# Fitting a nanobody to a NIPSNAP family protein

Let's begin with a glutamate. It sits at the end of a loop, just before a strand, and brings a negative charge to a site otherwise rich in aromatic and aliphatic side chains. It belongs to our target, a NIPSNAP family protein from an Acidobacteriota bacterium.

Here is the target: MVLLKISYHLRAHHVAEYDRVFAERTLPLIREHGFRFWGIWRTIVGDAQEYLELWEFDSIVDFDESWKRLMADPRLKSIFEITGPMVENENLSLFEPSLPGETVISMRRE

And here is our starting nanobody: QVQLVESGGGLVQAEGSLRLSCLVSGDDLLPLSIGWYRQAPGKQREFVARIYYEIVIFYADSVRGRFTISKDNSKKTLYLQMGSLQPEDTAVYYCRLQSSSSYWGQGTQVTVSS

This is the structural model for those sequences.
């Protein structure tokens, strides 16, 4: 199991528009390409306007194949034209379970 | 790990042109965007142009139509073609790679004389 973490800061005054575009366009498109959604979160305490996205894959190979399919989807360009100017300091990391026996798999797809 | 080296800066007359280069060395698994920023004396660093997820290109309004960003993946080089240069474009130009971390070059000076 591989977990993709995407974090970024949303530029001021974009929260409502960003969340709407994500829910209506970004999330459905990404799910079509085998990304399993764990959630999208905003800071309550910490760095203001920080967003966290978590996505699950079966393996690093599954991630690589899914990522390539997503990046090749022509619908992604129109979404990024809207959302790209809204986000800053975007970081992307891949994780594996540090304690495989203690990893909660039943939270998938919720 | 990742290093960025800018070149191509210099002194140019107004209405002139320059091409900046940024050589990317080292490995990063998932580059998200690569682009150019600039900082004029006494001012904050500002966005100029970037290639986002290799899919979309963004420009600052002040350079749109005059500057062109491009890259050559085989040479691991990012370019900024700057045309119709004005004294207000005088700045240190920085290359930035955004991936699992944010990487910056050392900068290259561009000076536009009137």
């Amino acid at each position: 199991m591989v977990l993709l973490k995407i974090s970024y800061h949303l530029r001021a005054h974009h929260v409502a528009e960003y969340d709407r575009v994500f829910a209506e366009r970004t999330l459905p498109l990404i799910r079509e390409h085998g990304f399993r959604f764990w959630g999208i979160w905003r800071t309550i305490v910490g760095d203001a306007q920080e967003y966290l996205e978590l996505w699950e894959f079966d393996s690093i190979v599954d991630f690589d194949e899914s990522w390539k399919r997503l990046m090749a989807d022509p619908r992604l360009k129109s979404i990024f034209e809207i959302t790209g100017p809204m986000v800053e300091n975007e970081n992307l990391s891949l994780f594996e379970p540090s304690l495989p026996g203690e990893t909660v798999i039943s939270m998938r797809r919720e | 790990q990742v290093q960025l080296v800018e070149s191509g800066g210099g002194l140019v007359q107004a209405e002139g042109s320059l091409r900046l280069s940024c050589l990317v060395s080292g490995d990063d698994l998932l580059p998200l965007s690569i682009g150019w920023y600039r900082q004029a004396p006494g001012k904050q660093r500002e966005f100029v142009a970037r290639i986002y997820y290799e899919i979309v290109i963004f420009y600052a309004d002040s350079v749109r139509g005059r500057f062109t960003i491009s890259k050559d993946n085989s040479k691991k080089t990012l370019y900024l073609q700057m045309g119709s240069l004005q004294p207000e474009d005088t700045a240190v130009y920085y290359c930035r790679l955004q991936s699992s971390s944010s990487y910056w070059g050392q900068g290259t000076q561009v000076t536009v004389s009137s």

Numbering runs sequentially along each chain and follows no antibody scheme. Every structure and effect I describe is computed, and none has been checked by experiment.

That glutamate is the target's Glu90. At the start, it takes hydrogen bonds from Tyr52 and Tyr53 in CDR2, the binder loop lying against the target's helices. CDR1 reaches the target's Phe63, Leu92 and Leu94, while CDR3 follows its stretch from Asn89 to Leu92. Each step edits the best binder so far, which I'll call the baseline.

## 1. Positions 29, 53, 100 and 102

We start with alanine in place of Leu29, lysine in place of Tyr53, aspartate in place of Ser100 and arginine in place of Ser102. The predicted effect is strongly negative, and no reliable complex emerges. Of the four original residues, only Tyr53 has substantial contacts, resting against the target's Trp67, Met71 and Phe80. A charge probably suits that greasy patch poorly, though the other edits may contribute.

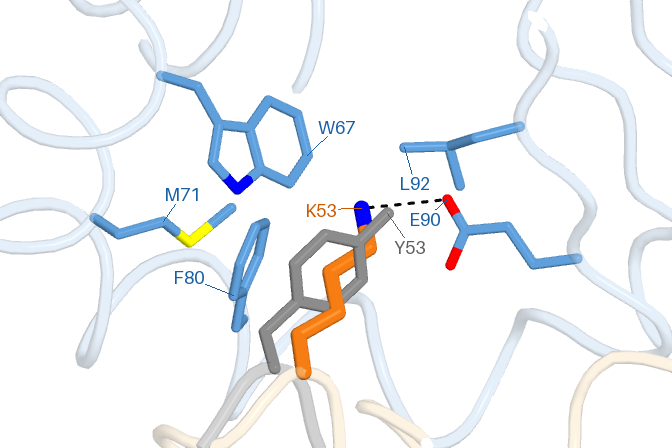
Lysine in place of Tyr53, with the old side chain gray, the new one orange, and target residues including Trp67, Met71 and Phe80 blue. Each close-up shows one of several predicted models, with close polar atoms joined by dashes; some don't hold up in repeat predictions, and the text doesn't count them.

## 2. Positions 56, 96, 100 and 102

Now take phenylalanine in place of Val56, asparagine in place of Arg96, leucine in place of Ser100 and alanine in place of Ser102. This is computed to be highly unfavorable, with the binder's placement uncertain. In the baseline, Val56 fits against the target's Lys77 and Glu81, and Arg96 hydrogen-bonds to target Asn89. A ring may crowd the first spot, and asparagine may fall short of the second.

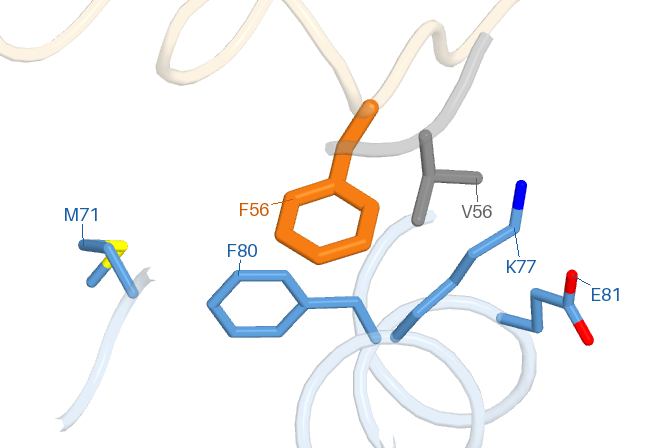
Phenylalanine in place of Val56, beside target Lys77, Phe80 and Glu81.

## 3. Positions 98 and 102

With asparagine in place of Gln98 and threonine in place of Ser102, the predicted effect is positive, and both edits enter the baseline. The shorter amide keeps its hydrogen bond to the backbone of target Glu90, while the bond to target Asn91 passes to the threonine. Elsewhere, the binder's Ser33 replaces its two tyrosines in bonding to Glu90, and its Leu32 reaches target Trp67. We can't credit either edit alone.

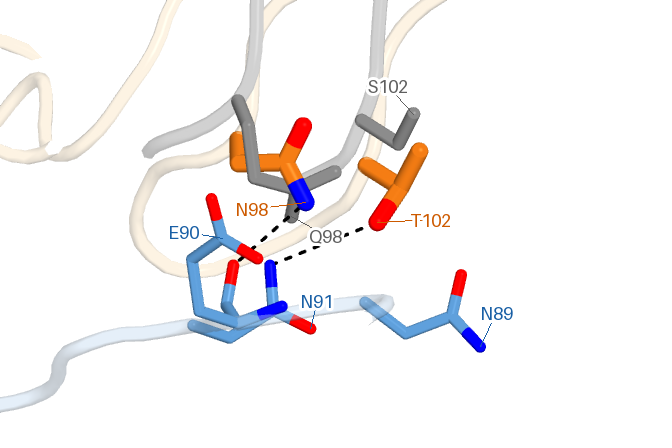
Asparagine in place of Gln98 and threonine in place of Ser102, with target Asn89, Glu90 and Asn91.

## 4. Positions 32, 52, 53 and 98

Next come glycine in place of Leu32, isoleucine in place of Tyr52, arginine in place of Tyr53 and histidine in place of Asn98. Together they have a large negative predicted effect, leaving no dependable structure. The leucine and tyrosines cover the target's Trp67, Met71, Phe80 and Leu92 in the baseline, so lost hydrophobic packing is a likely cause.

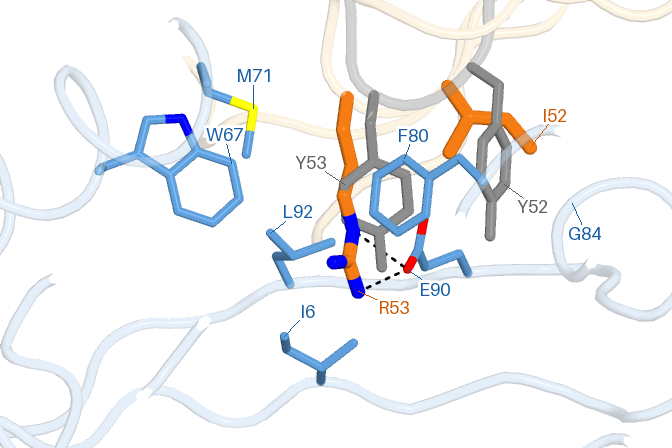
Arginine in place of Tyr53 and isoleucine in place of Tyr52, with target Trp67, Phe80 and Glu90.

## 5. Positions 50, 98, 100 and 101

What about lysine in place of Arg50, histidine in place of Asn98, threonine in place of Ser100 and asparagine in place of Ser101? The set is computed to be very unfavorable. Arginine's broad, charged tip bonds to the target backbone at Gly84 and Val87 and pairs with Glu90, whereas lysine holds nothing consistently. The bond from binder position 101 to target Asn91 also goes. Histidine preserves its predecessor's contacts, so it seems a less likely culprit.

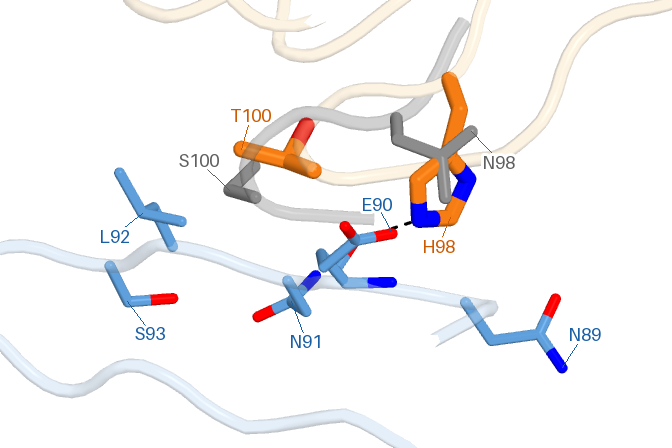
Histidine in place of Asn98 and threonine in place of Ser100, along target Asn89 through Ser93.

## 6. Positions 30, 32, 58 and 98

Here we have tyrosine in place of Leu30, arginine in place of Leu32, methionine in place of Phe58 and leucine in place of Asn98. The predicted effect is sharply negative. Tyrosine finds a hydrogen bond to target Asp64 but leaves the target's Leu92 and Leu94. Meanwhile, binder positions 98 and 99 lose their bonds to the target backbone. The new contacts apparently don't make up for loosening the hold on the strand.

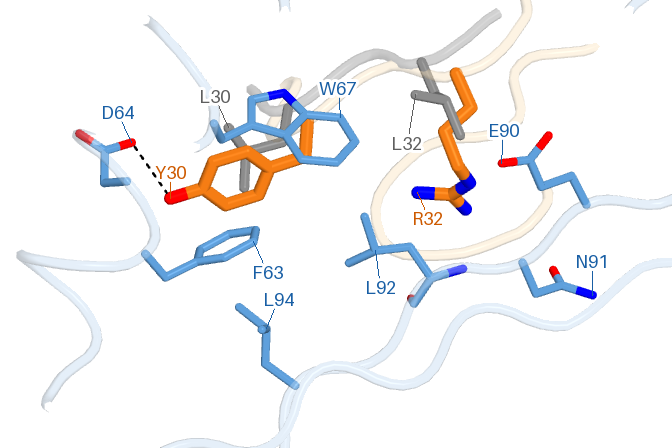
Tyrosine in place of Leu30 and arginine in place of Leu32, near target Phe63, Asp64 and Leu92, with the old binder overlaid on the new pose.

## 7. Positions 32, 33 and 52

Tyrosine in place of Leu32, proline in place of Ser33 and asparagine in place of Tyr52 are computed to be strongly unfavorable. All three original residues touch target Glu90, and proline lacks the hydroxyl that serine offers it. Asparagine would also cover less of target Phe80 than a ring does. Without a trustworthy model of this complex, those explanations remain guesses.

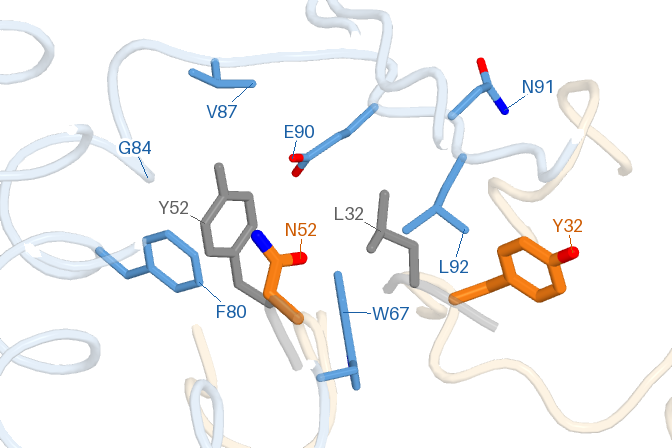
Tyrosine in place of Leu32 and asparagine in place of Tyr52, with target Trp67, Phe80 and Glu90.

## 8. Positions 98 and 99

Consider leucine in place of Asn98 and valine in place of Ser99. Their predicted effect is heavily negative, and the binder finds no convincing position. The baseline residues hydrogen-bond along the target's Glu90, Asn91 and Leu92. Leucine has no polar tip to offer, and branched valine may disturb the pairing of the backbones.

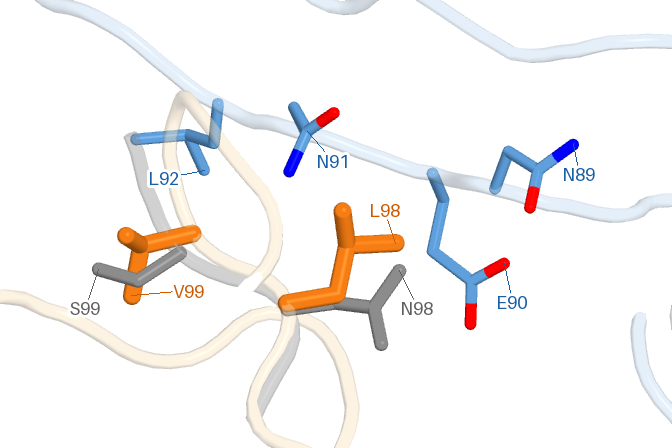
Leucine in place of Asn98 and valine in place of Ser99, overlaid on the earlier pose beside target Asn89 through Leu92.

## 9. Positions 53, 55, 100 and 102

This step brings proline in place of Tyr53, tryptophan in place of Ile55, leucine in place of Ser100 and tyrosine in place of Thr102. It is computed to be highly unfavorable, and the arrangement is unresolved. Proline removes the ring facing the target's Trp67, Met71 and Phe80. Tryptophan may also be too bulky where isoleucine meets target Leu76.

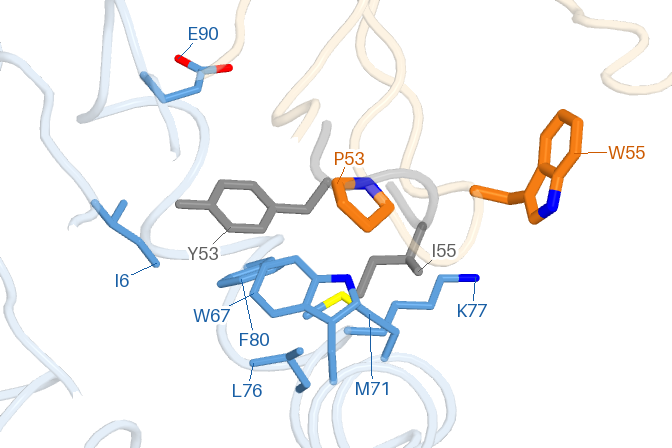
Proline in place of Tyr53 and tryptophan in place of Ile55, overlaid on the earlier pose near target Trp67, Leu76 and Phe80.

## 10. Positions 32 and 98

With valine in place of Leu32 and tyrosine in place of Asn98, the predicted effect is about neutral, so the baseline stands. Valine loses touch with target Trp67. Tyrosine trades the bond to target Glu90's backbone for one to neighboring Asn89, and the binder's Tyr52 and Tyr53 take over bonding to Glu90 from its Ser33 and Arg50. Gains and losses seem to cancel.

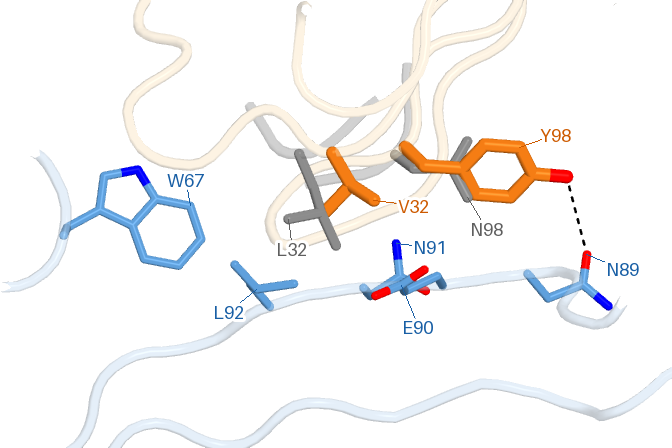
Valine in place of Leu32 and tyrosine in place of Asn98, with target Trp67, Asn89 and Glu90.

## 11. Positions 30, 32 and 55

Now we see isoleucine in place of Leu30, alanine in place of Leu32 and leucine in place of Ile55. The trio is computed to be favorable and is carried forward. Alanine touches only target Glu90, but isoleucine picks up target Trp67 while keeping Phe63, Leu92 and Leu94. Leucine takes over target Met71 from the binder's Tyr53. Plausibly, these nonpolar shapes share out the surface more comfortably.

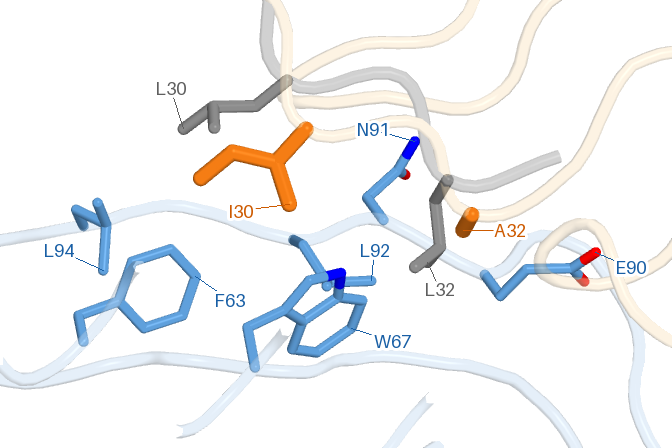
Isoleucine in place of Leu30 and alanine in place of Leu32, with target Phe63, Trp67, Glu90 and Leu92.

## 12. Positions 29, 31, 54 and 57

Then come glycine in place of Leu29, isoleucine in place of Pro31, aspartate in place of Glu54 and threonine in place of Ile57. The predicted effect is positive, and all four join the baseline. None of these positions holds the target steadily, before or after, so direct contacts don't explain the gain. The loops may settle differently, since the binder's Tyr53 regains target Met71, and both tyrosines bond to target Glu90 as binder Ser33 and Arg50 release it.

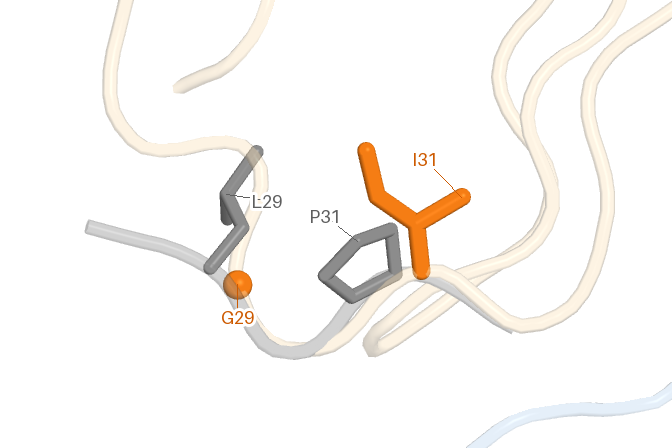
Glycine in place of Leu29 and isoleucine in place of Pro31, with no target residue near enough to draw.

## 13. Positions 50, 52, 58 and 99

Take lysine in place of Arg50, valine in place of Tyr52, aspartate in place of Phe58 and threonine in place of Ser99. These are computed to be very unfavorable. Salt bridges do form, from lysine to target Glu90 and from aspartate to target Arg11. But the lysine also sits near that positive arginine, and two rings vanish from the target helix spanning Phe80 to Pro85. Repulsion and lost packing probably outweigh the charge pairs.

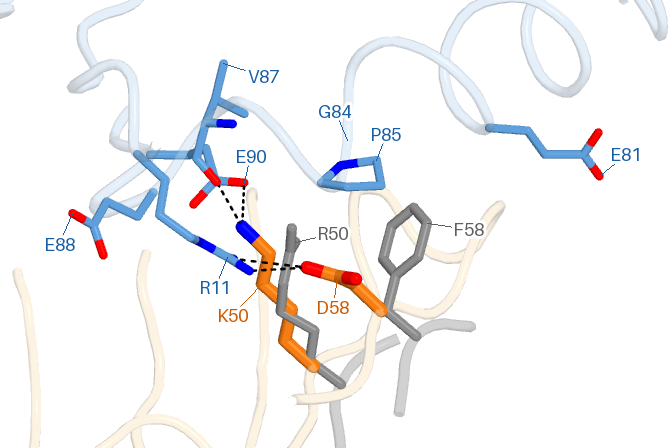
Lysine in place of Arg50 and aspartate in place of Phe58, with target Arg11, Pro85 and Glu90.

## 14. Positions 30, 53, 55 and 99

For phenylalanine in place of Ile30, tryptophan in place of Tyr53, isoleucine in place of Leu55 and arginine in place of Ser99, the predicted effect is negative. Notice that tryptophan keeps all of tyrosine's partners, including the hydrogen bond to target Glu90. The cost more likely comes from phenylalanine missing the target's Phe63 and Leu94, or from arginine losing the backbone pairing with target Leu92.

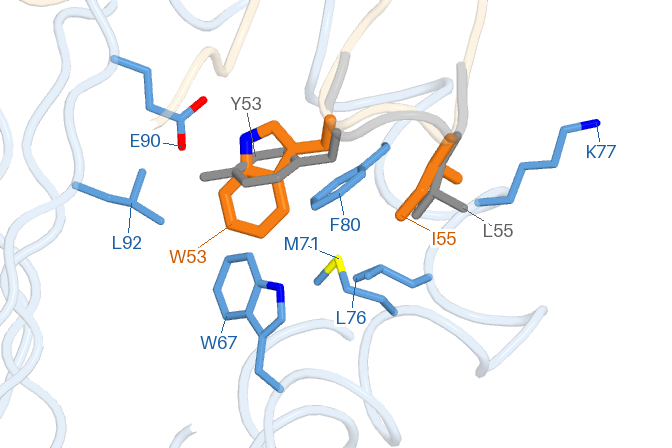
Tryptophan in place of Tyr53 and isoleucine in place of Leu55, with target Trp67, Leu76, Phe80 and Glu90.

## 15. Positions 30, 32, 96 and 99

Phenylalanine in place of Ile30 returns, alongside leucine in place of Ala32, lysine in place of Arg96 and aspartate in place of Ser99. The combination is computed to be strongly unfavorable. CDR1 still lies against the target, though position 30 loses target Trp67. CDR3 gives up its hydrogen bonds to the target's Asn89, Asn91 and Leu92, which I suspect matters more.

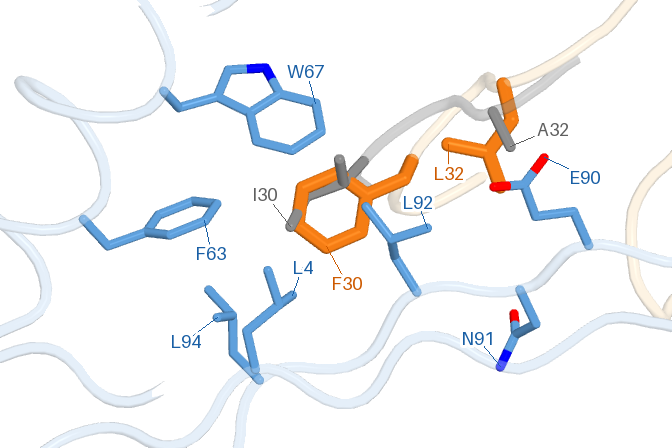
Phenylalanine in place of Ile30 and leucine in place of Ala32, with target Phe63, Trp67, Leu92 and Leu94.

## 16. Positions 56, 98 and 101

Now consider asparagine in place of Val56, tyrosine in place of Asn98 and glutamine in place of Ser101. We get a large negative predicted effect and no reliable complex. Valine contacts the target's Lys77, Phe80 and Glu81, where a polar amide may fit poorly. The other two edits alter residues beside target Asn91. Tyrosine is tolerated in step 10, but on a different baseline, so we can't clear it here.

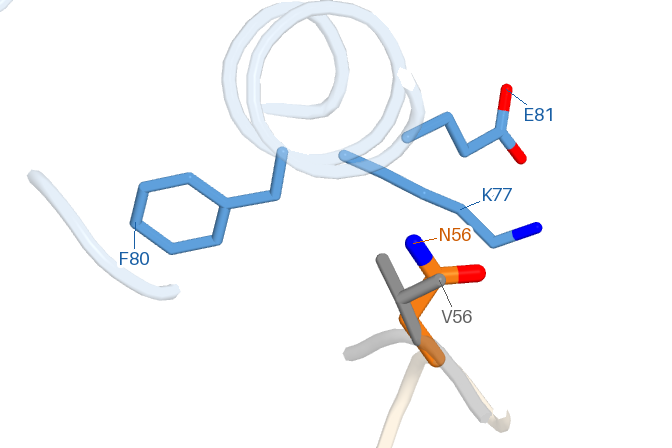
Asparagine in place of Val56, overlaid on the earlier pose beside target Lys77, Phe80 and Glu81.

## What this target wants

Our best design is the baseline from step 12, which also carries the edits of steps 3 and 11. It is computed to be far more favorable than the start, and its interface is predicted with confidence.

Here is its sequence: QVQLVESGGGLVQAEGSLRLSCLVSGDDGIIASIGWYRQAPGKQREFVARIYYDLVTFYADSVRGRFTISKDNSKKTLYLQMGSLQPEDTAVYYCRLNSSSTYWGQGTQVTVSS

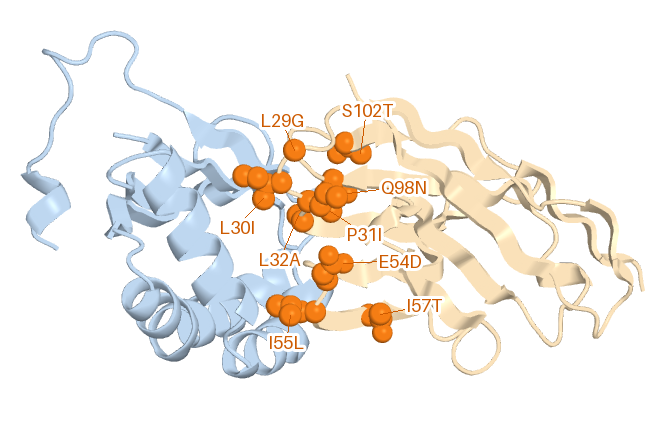
The whole final complex, with the target pale blue, the binder pale orange and side chains that differ from the start as orange spheres.

Because the edits come in groups, our lessons about single positions are inferences. The predictions favor a branched nonpolar residue at binder position 30, against the target's Phe63, Trp67, Leu92 and Leu94, with alanine sufficient at binder position 32. In CDR2, they favor tyrosines at 52 and 53, which cover hydrophobic surface while hydrogen-bonding to target Glu90. The binder's Leu55, Val56 and Phe58 extend that cover along the helices.

At the polar edge, the predictions favor keeping the binder's Arg50 and Arg96, which reach target Gly84 and Asn89. They also favor asparagine at binder position 98 together with threonine at 102, and serine at 99, whose backbone pairs with target Leu92.

They disfavor combinations that strip the CDR2 rings, shorten those arginines or break that backbone pairing, even when a new hydrogen bond or salt bridge appears in exchange.